Engineer: The target is a BrnT family toxin from Burkholderiaceae.

Target sequence: MFFVTTITWKVTFDTAKNEANQHKHGVSLALAKSIDWSALWCAPDTRRDYGELREIGYAQIEGQLFCVVFTQRGRTFRVISLRKANSREVKRYVEQT

The starting design, an 82-residue minibinder: NEKEKIRKKYKKILKKYIKKNIDKFSKKYKKQAKAIAEWILRKVVQSPPKQLFHVAKIAEKYTGDKKLAKKIREQAKELLSQ

Predicted starting complex, target first:
Amino acid sequence: MFFVTTITWKVTFDTAKNEANQHKHGVSLALAKSIDWSALWCAPDTRRDYGELREIGYAQIEGQLFCVVFTQRGRTFRVISLRKANSREVKRYVEQT
Amino acid sequence: NEKEKIRKKYKKILKKYIKKNIDKFSKKYKKQAKAIAEWILRKVVQSPPKQLFHVAKIAEKYTGDKKLAKKIREQAKELLSQ
């Protein structure tokens, strides 16, 4: 039998970013609280020096694949954007998992 | 437990290796080398074992260092054998 220690993750977001995300994508950043952050498939965002590590990740929420952009400090995730993954991203996710 | 001991062992191994070799990592991502190292060290502590094979791929892509990727895959295999 495999024992799993439950890790409590905290999710935060800027109110202005949440409003922008809802306008642009129809998704509240609060939905990121449903992500299993321990199992997130992610990579560093290396396109710019953001002054801190920014990551792009993919996770299923209620059977649908989402793309999340975030930073992490310890056990806290600051969510920058959240949207449904497009078909190319879904295909790529399936291939790697 | 055994998995936690393995994760601590490899974090120490990888931290030492990265510190010694970071100046030799890919020139393409030189400005991000410290962030990439931080990401790797975080993932080897936190990620499920199967995801460590993905982490190894990403590490090789952004560092150009095959030995680093091999060490991450060795950790994944050791964790899965538990």

Where is the site?

Analyst: It centres on the target's strand residues Trp41 to Pro44, Glu55 and Gln72, with Ala39 in a helix and Leu53 in a loop. The binder meets it mainly through helices 2 and 3. Every structure and binding outcome here is computed, not measured.

Engineer: Call the best design so far the template. Which binds more tightly, the Q46L and Q51E mutant or the template?

Analyst: The template is predicted to. In helix 3, binder Gln51 rests against target Ala39 and Trp41 and hydrogen-bonds to the Ala39 backbone. Glu51 loses that bond and only grazes them. Position 46 in helix 2 makes little contact either way, so Q51E is the likelier cause.

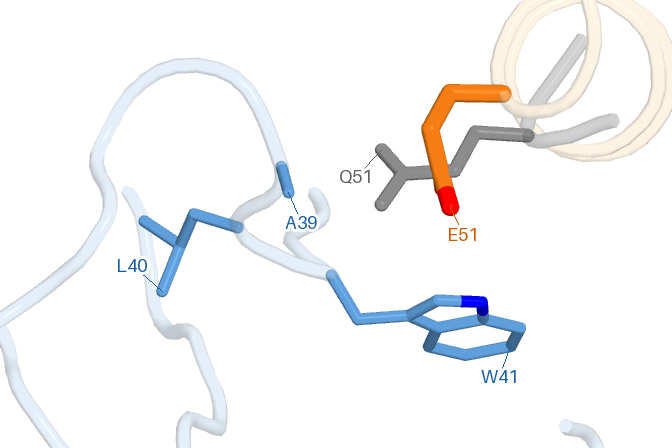
Q51E beside target Ala39, Leu40 and Trp41, with the old side chain gray, the new one orange and target residues blue. Dashes in these pictures mark polar contacts in a single prediction; some don't hold up in repeat predictions, and the text doesn't count them.

Engineer: Is the H54K and K71L mutant a better binder?

Analyst: No, it is predicted to be poorer. Binder His54, in helix 3, lies against target Trp41 and hydrogen-bonds to the backbone of target Cys42. Lysine keeps only the packing. Position 71 in helix 4 has no lasting contact before or after.

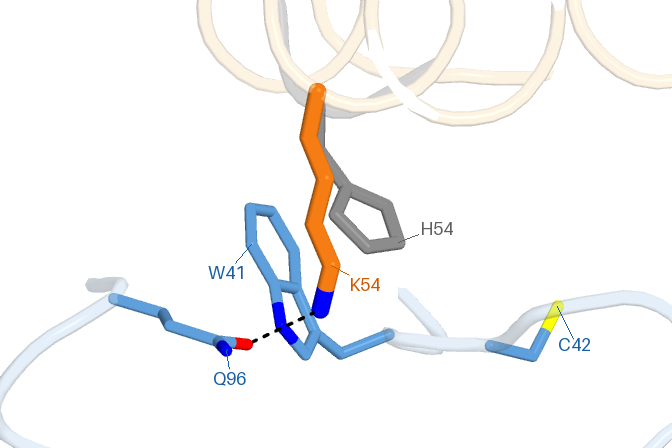
H54K beside target Trp41 and Cys42.

Engineer: Say what K43F with Q51R does to the interaction.

Analyst: It greatly loosens the modelled interaction. Binder Lys43, in helix 2, forms a salt bridge with target Glu55, which phenylalanine cannot do. The mutant has no reliable placement, however, and the two mutations cannot be separated.

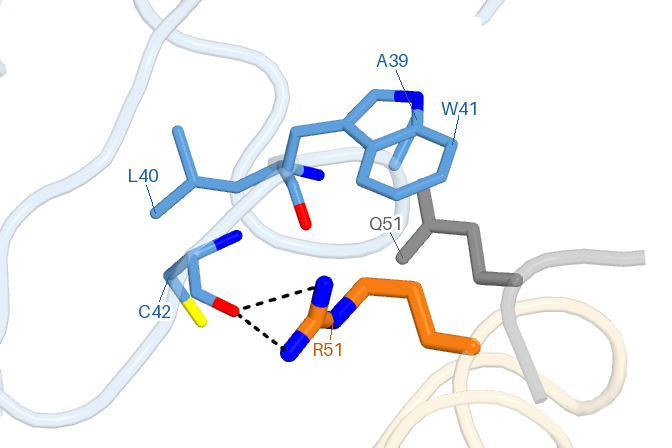
Q51R beside target Ala39 and Trp41.

Engineer: Does Q51V make this a better binder?

Analyst: Yes, by prediction, and it becomes the template. Valine gives up the backbone bond but still sits against target Ala39 and Trp41, while binder Gln46 gains packing with target Trp9. A compact nonpolar side chain seems to suit this hydrophobic patch.

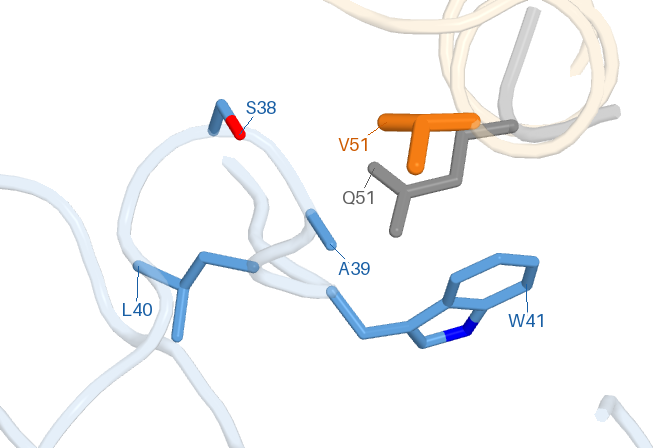
Q51V beside target Ala39 and Trp41.

Engineer: What's the verdict on E38M with K43I?

Analyst: Unfavourable, with much weaker predicted binding. In helix 2, Met38 loses Glu38's contact with target Leu53. Ile43 gives up the salt bridge to target Glu55 and merely brushes target Cys42. Either loss could matter.

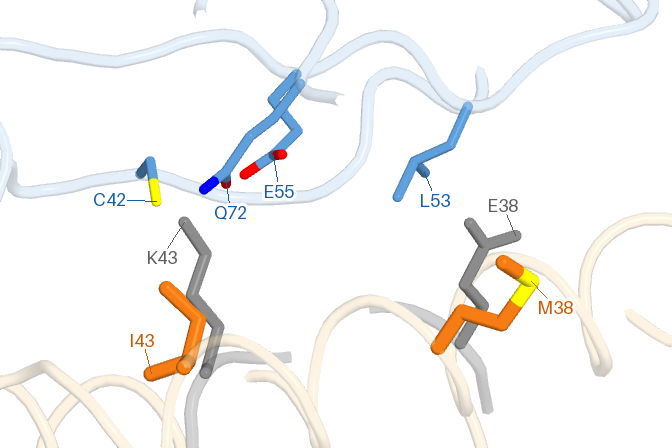
K43I and E38M beside target Cys42, Leu53 and Glu55.

Engineer: Compare the E38L and H54V mutant with the template: which binds more tightly?

Analyst: The template, by a wide computed margin. Val54 still meets target Trp41, but its side chain cannot hydrogen-bond to target Cys42. Binder Leu38 hardly reaches target Leu53, and binder Trp39 loses its contact with Cys42.

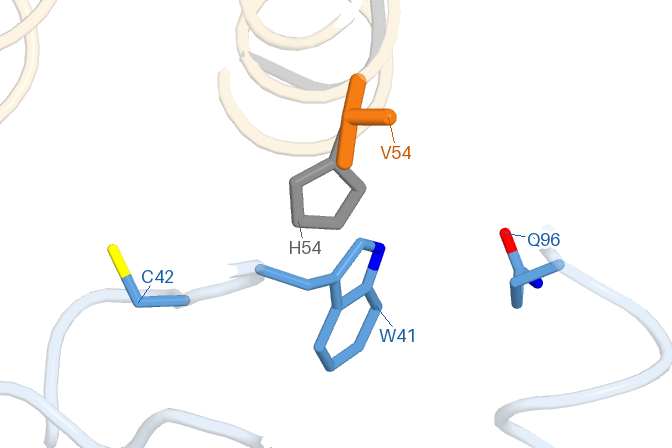
H54V beside target Trp41 and Cys42.

Engineer: Is the H54R version better than the template?

Analyst: No, it is predicted to bind far more poorly. Arginine keeps the contact with target Trp41 but loses the backbone bond to target Cys42. This mutant isolates position 54, suggesting that histidine's ring has the shape to pack and bond at once.

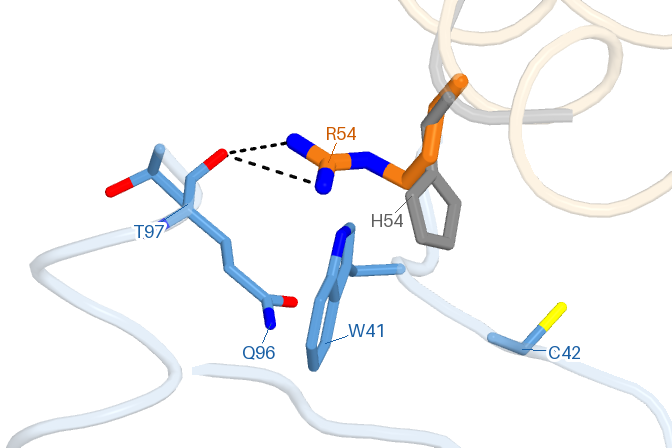
H54R beside target Trp41 and Cys42.

Engineer: What does H54K with I58V do to the interaction?

Analyst: It is expected to loosen it greatly. The bond to target Cys42 disappears again. Val58, in helix 3, keeps isoleucine's contact with target Ala43 and adds Pro44, so suspicion falls mainly on the lysine.

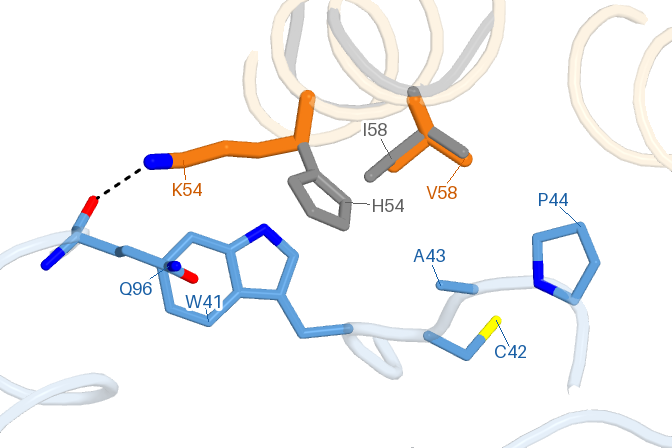
H54K and I58V beside target Trp41 to Pro44.

Engineer: Does Q46S with H54V improve the binder?

Analyst: No, predicted binding is worse. Ser46 keeps a hydrogen bond to target Gln72 but trades target Trp9 for Gly74, and Val54 lacks the backbone bond. Binder Arg42 also loses its salt bridge to target Glu55. New contacts from binder Arg42 and Lys43 apparently do not compensate.

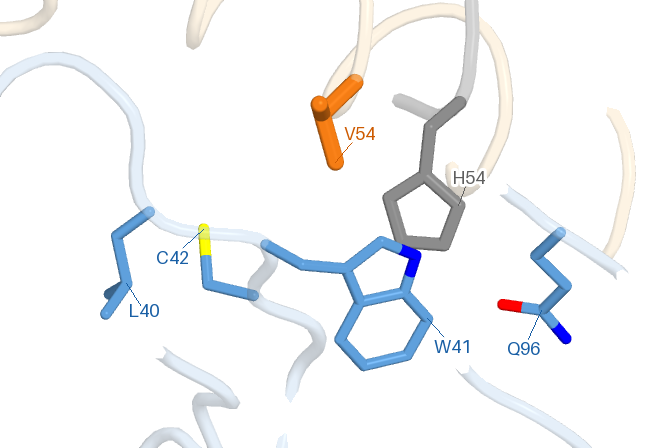
H54V beside target Leu40, Trp41 and Cys42.

Engineer: What's the verdict on Y29R with K50F?

Analyst: Unfavourable: computed binding is far weaker. Binder Tyr29, in a loop, only skims target Thr46, as Lys50 in helix 3 does target Trp41 and Thr97. Neither replacement holds a contact, but such small losses do not explain the drop.

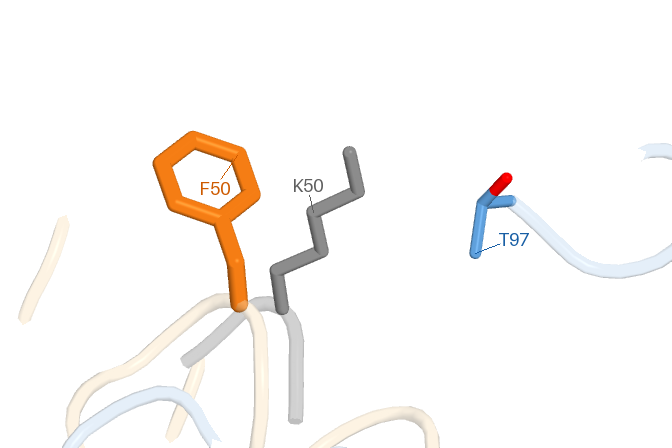
K50F beside target Thr97.

Engineer: Which binds more tightly, Y62Q or the template?

Analyst: Neither; their predictions look equivalent, so the template stays. In helix 3, Tyr62 leans on target Thr46, whereas glutamine leans on target Pro44. One contact may substitute for the other.

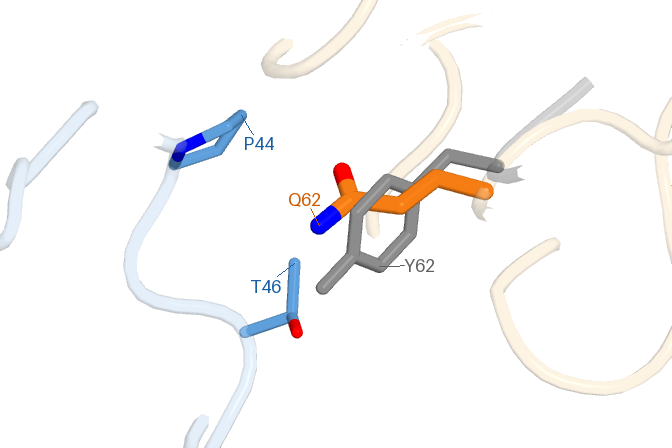
Y62Q beside target Pro44 and Thr46.

Engineer: Is the W39L mutant a better binder?

Analyst: No, a far poorer one in the prediction. Binder Trp39, in helix 2, spans target Cys42, Ala43, Pro44, Leu53 and Glu55, and hydrogen-bonds to Glu55. Leucine reaches only Pro44 and Glu55, without the bond, and is probably too small to cover this surface.

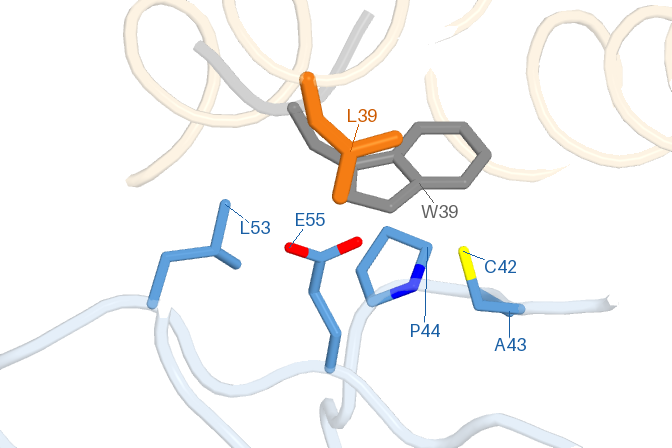
W39L beside target Cys42 to Pro44, Leu53 and Glu55.

Engineer: Say what A35L with W39F does to the interaction.

Analyst: It tightens the modelled interaction, and both mutations enter the template. Phenylalanine covers the same target residues as tryptophan without the hydrogen bond, suggesting that aromatic coverage matters more. In helix 2, Leu35 settles against target Leu53, which alanine scarcely reaches. Neither mutation can take sole credit.

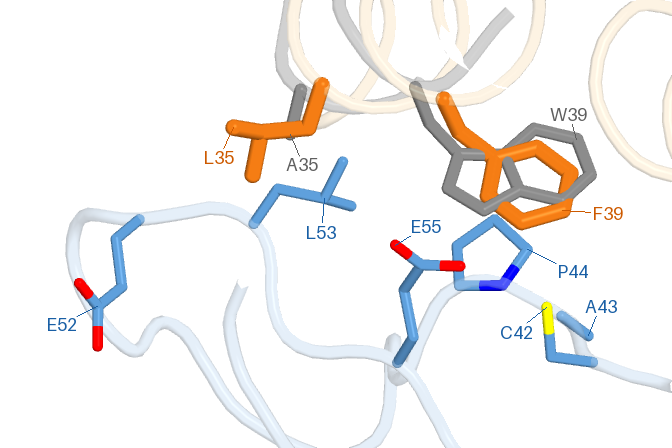
W39F and A35L beside target Cys42 to Pro44 and Leu53.

Engineer: Does E38L with P48K make a better binder?

Analyst: Yes, it is predicted to, and both are carried forward. In the binder's loop, Lys48 keeps proline's contacts with target Ser38 and Ala39, adding a salt bridge to target Asp36 and a backbone-to-backbone hydrogen bond with Ser38. Binder Leu38 meets target Leu53, as glutamate does. The new polar contacts plausibly help, though leucine may contribute.

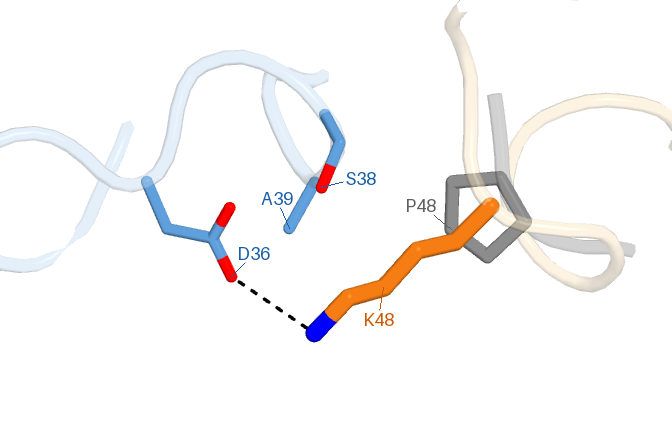
P48K beside target Asp36, Ser38 and Ala39.

Engineer: What's the verdict on R42P?

Analyst: Strongly unfavourable for predicted binding. Binder Arg42 lies against target Gln72, while the mutant cannot be placed with confidence. Proline lacks a backbone amide hydrogen and probably disrupts helix 2.

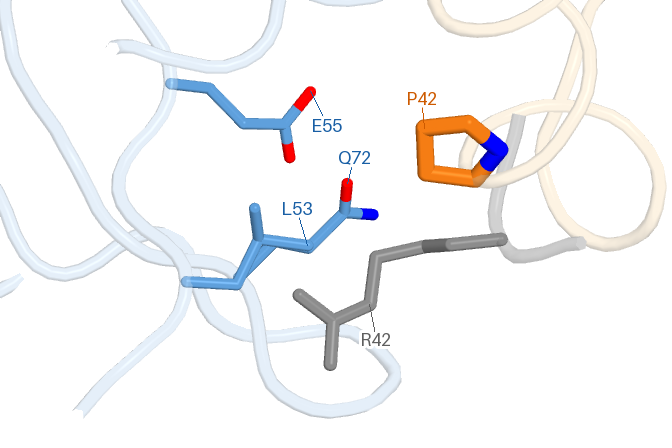
R42P beside target Leu53, Glu55 and Gln72.

Engineer: Compare the L35N and Q46Y mutant with the template: which binds more tightly?

Analyst: Neither; they are computed to be on par, and the template stays. Tyr46 keeps target Trp9 and the Gln72 hydrogen bond, and adds target Trp37 and Phe77. Asn35 keeps target Leu53 but loses Glu52, and binder His54 loses a hydrogen bond to target Trp41. Gains and losses may cancel.

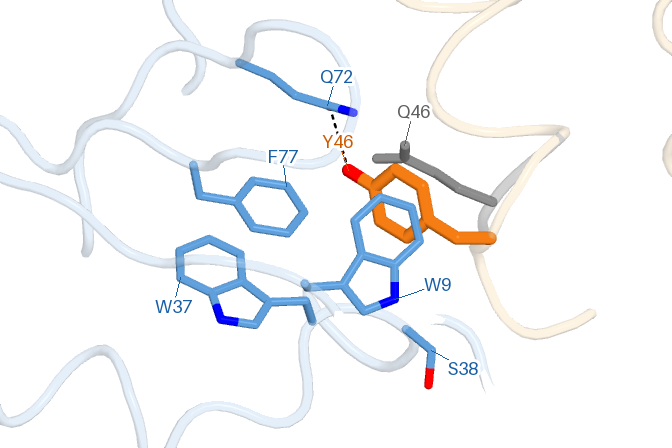
Q46Y beside target Trp9, Trp37, Gln72 and Phe77.

Engineer: Is the L38F and Q46P version a better binder?

Analyst: No, it is expected to be much poorer. In the template, Leu38 contacts target Leu53, and Gln46 contacts target Trp9 and Gln72. The mutant has no dependable pose. Proline may distort helix 2, though the bulkier phenylalanine could also interfere.

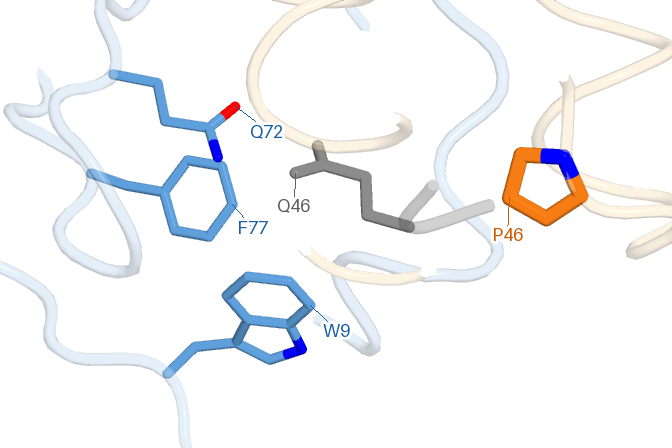
Q46P laid onto the template's pose, beside target Trp9, Gln72 and Phe77.

Engineer: What does F39Q do to the interaction?

Analyst: It loosens the predicted interaction sharply. Binder Phe39 covers the middle of the site, and with glutamine no trustworthy arrangement emerges. A flexible polar side chain presumably cannot replace the broad ring.

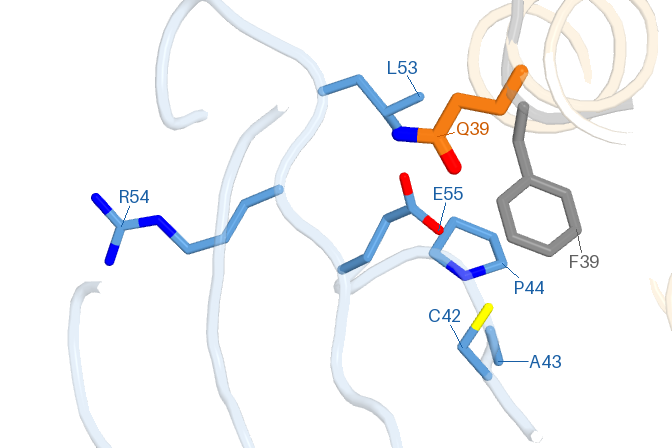
F39Q laid onto the template's pose, beside target Cys42 to Pro44, Leu53 and Glu55.

Engineer: Does D65N make this a better binder?

Analyst: No, predicted binding is about the same, so the template stays. Neither side chain at this binder loop position keeps contact with the target, which may be why removing the charge matters little.

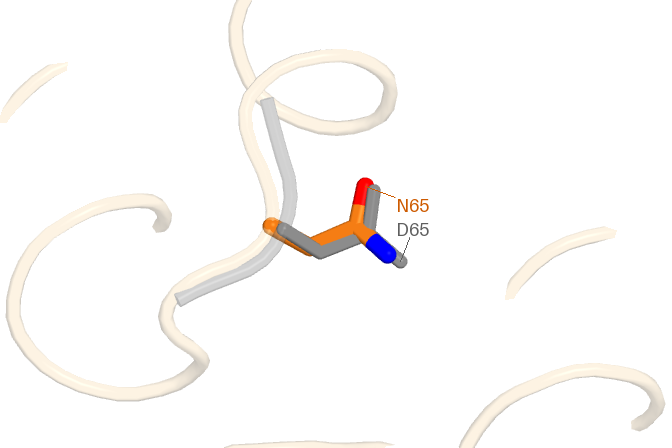
D65N, with no target residue close enough to draw.

Engineer: Which design is best overall?

Analyst: The one carrying A35L, E38L, W39F, P48K and Q51V. Its predicted binding is far better than the starting design's, and its interface is modelled with confidence.

Final sequence: NEKEKIRKKYKKILKKYIKKNIDKFSKKYKKQAKLIALFILRKVVQSKPKVLFHVAKIAEKYTGDKKLAKKIREQAKELLSQ

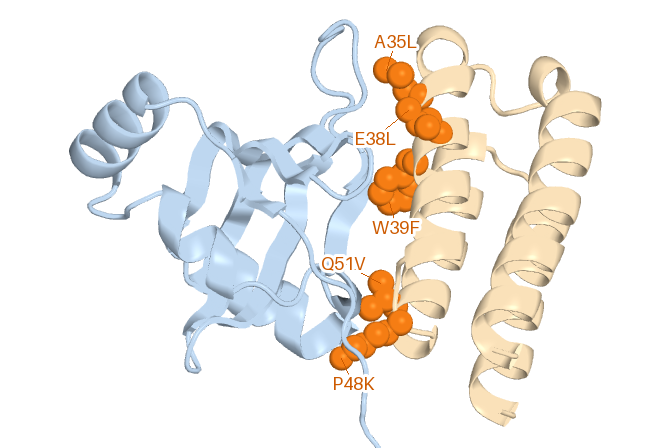
The final complex, with the target pale blue, the binder pale orange and side chains that differ from the start as orange spheres.

Engineer: What does this target want from a binder?

Analyst: The predictions favour an aromatic ring at binder position 39, covering target Cys42 to Pro44, Leu53 and Glu55, and histidine at 54, pairing with target Trp41 and the Cys42 backbone. They also favour a compact nonpolar valine at 51 against target Ala39.

With less certainty, because those mutations come in pairs, they favour leucines at binder positions 35 and 38 around target Leu53, and lysines at 43 and 48 facing target Glu55 and Asp36. Binder positions 62 and 65 tolerate the polar replacements tried.

The predictions argue against shrinking binder position 39 to a nonaromatic side chain, replacing His54, making Lys43 hydrophobic or putting proline into helix 2.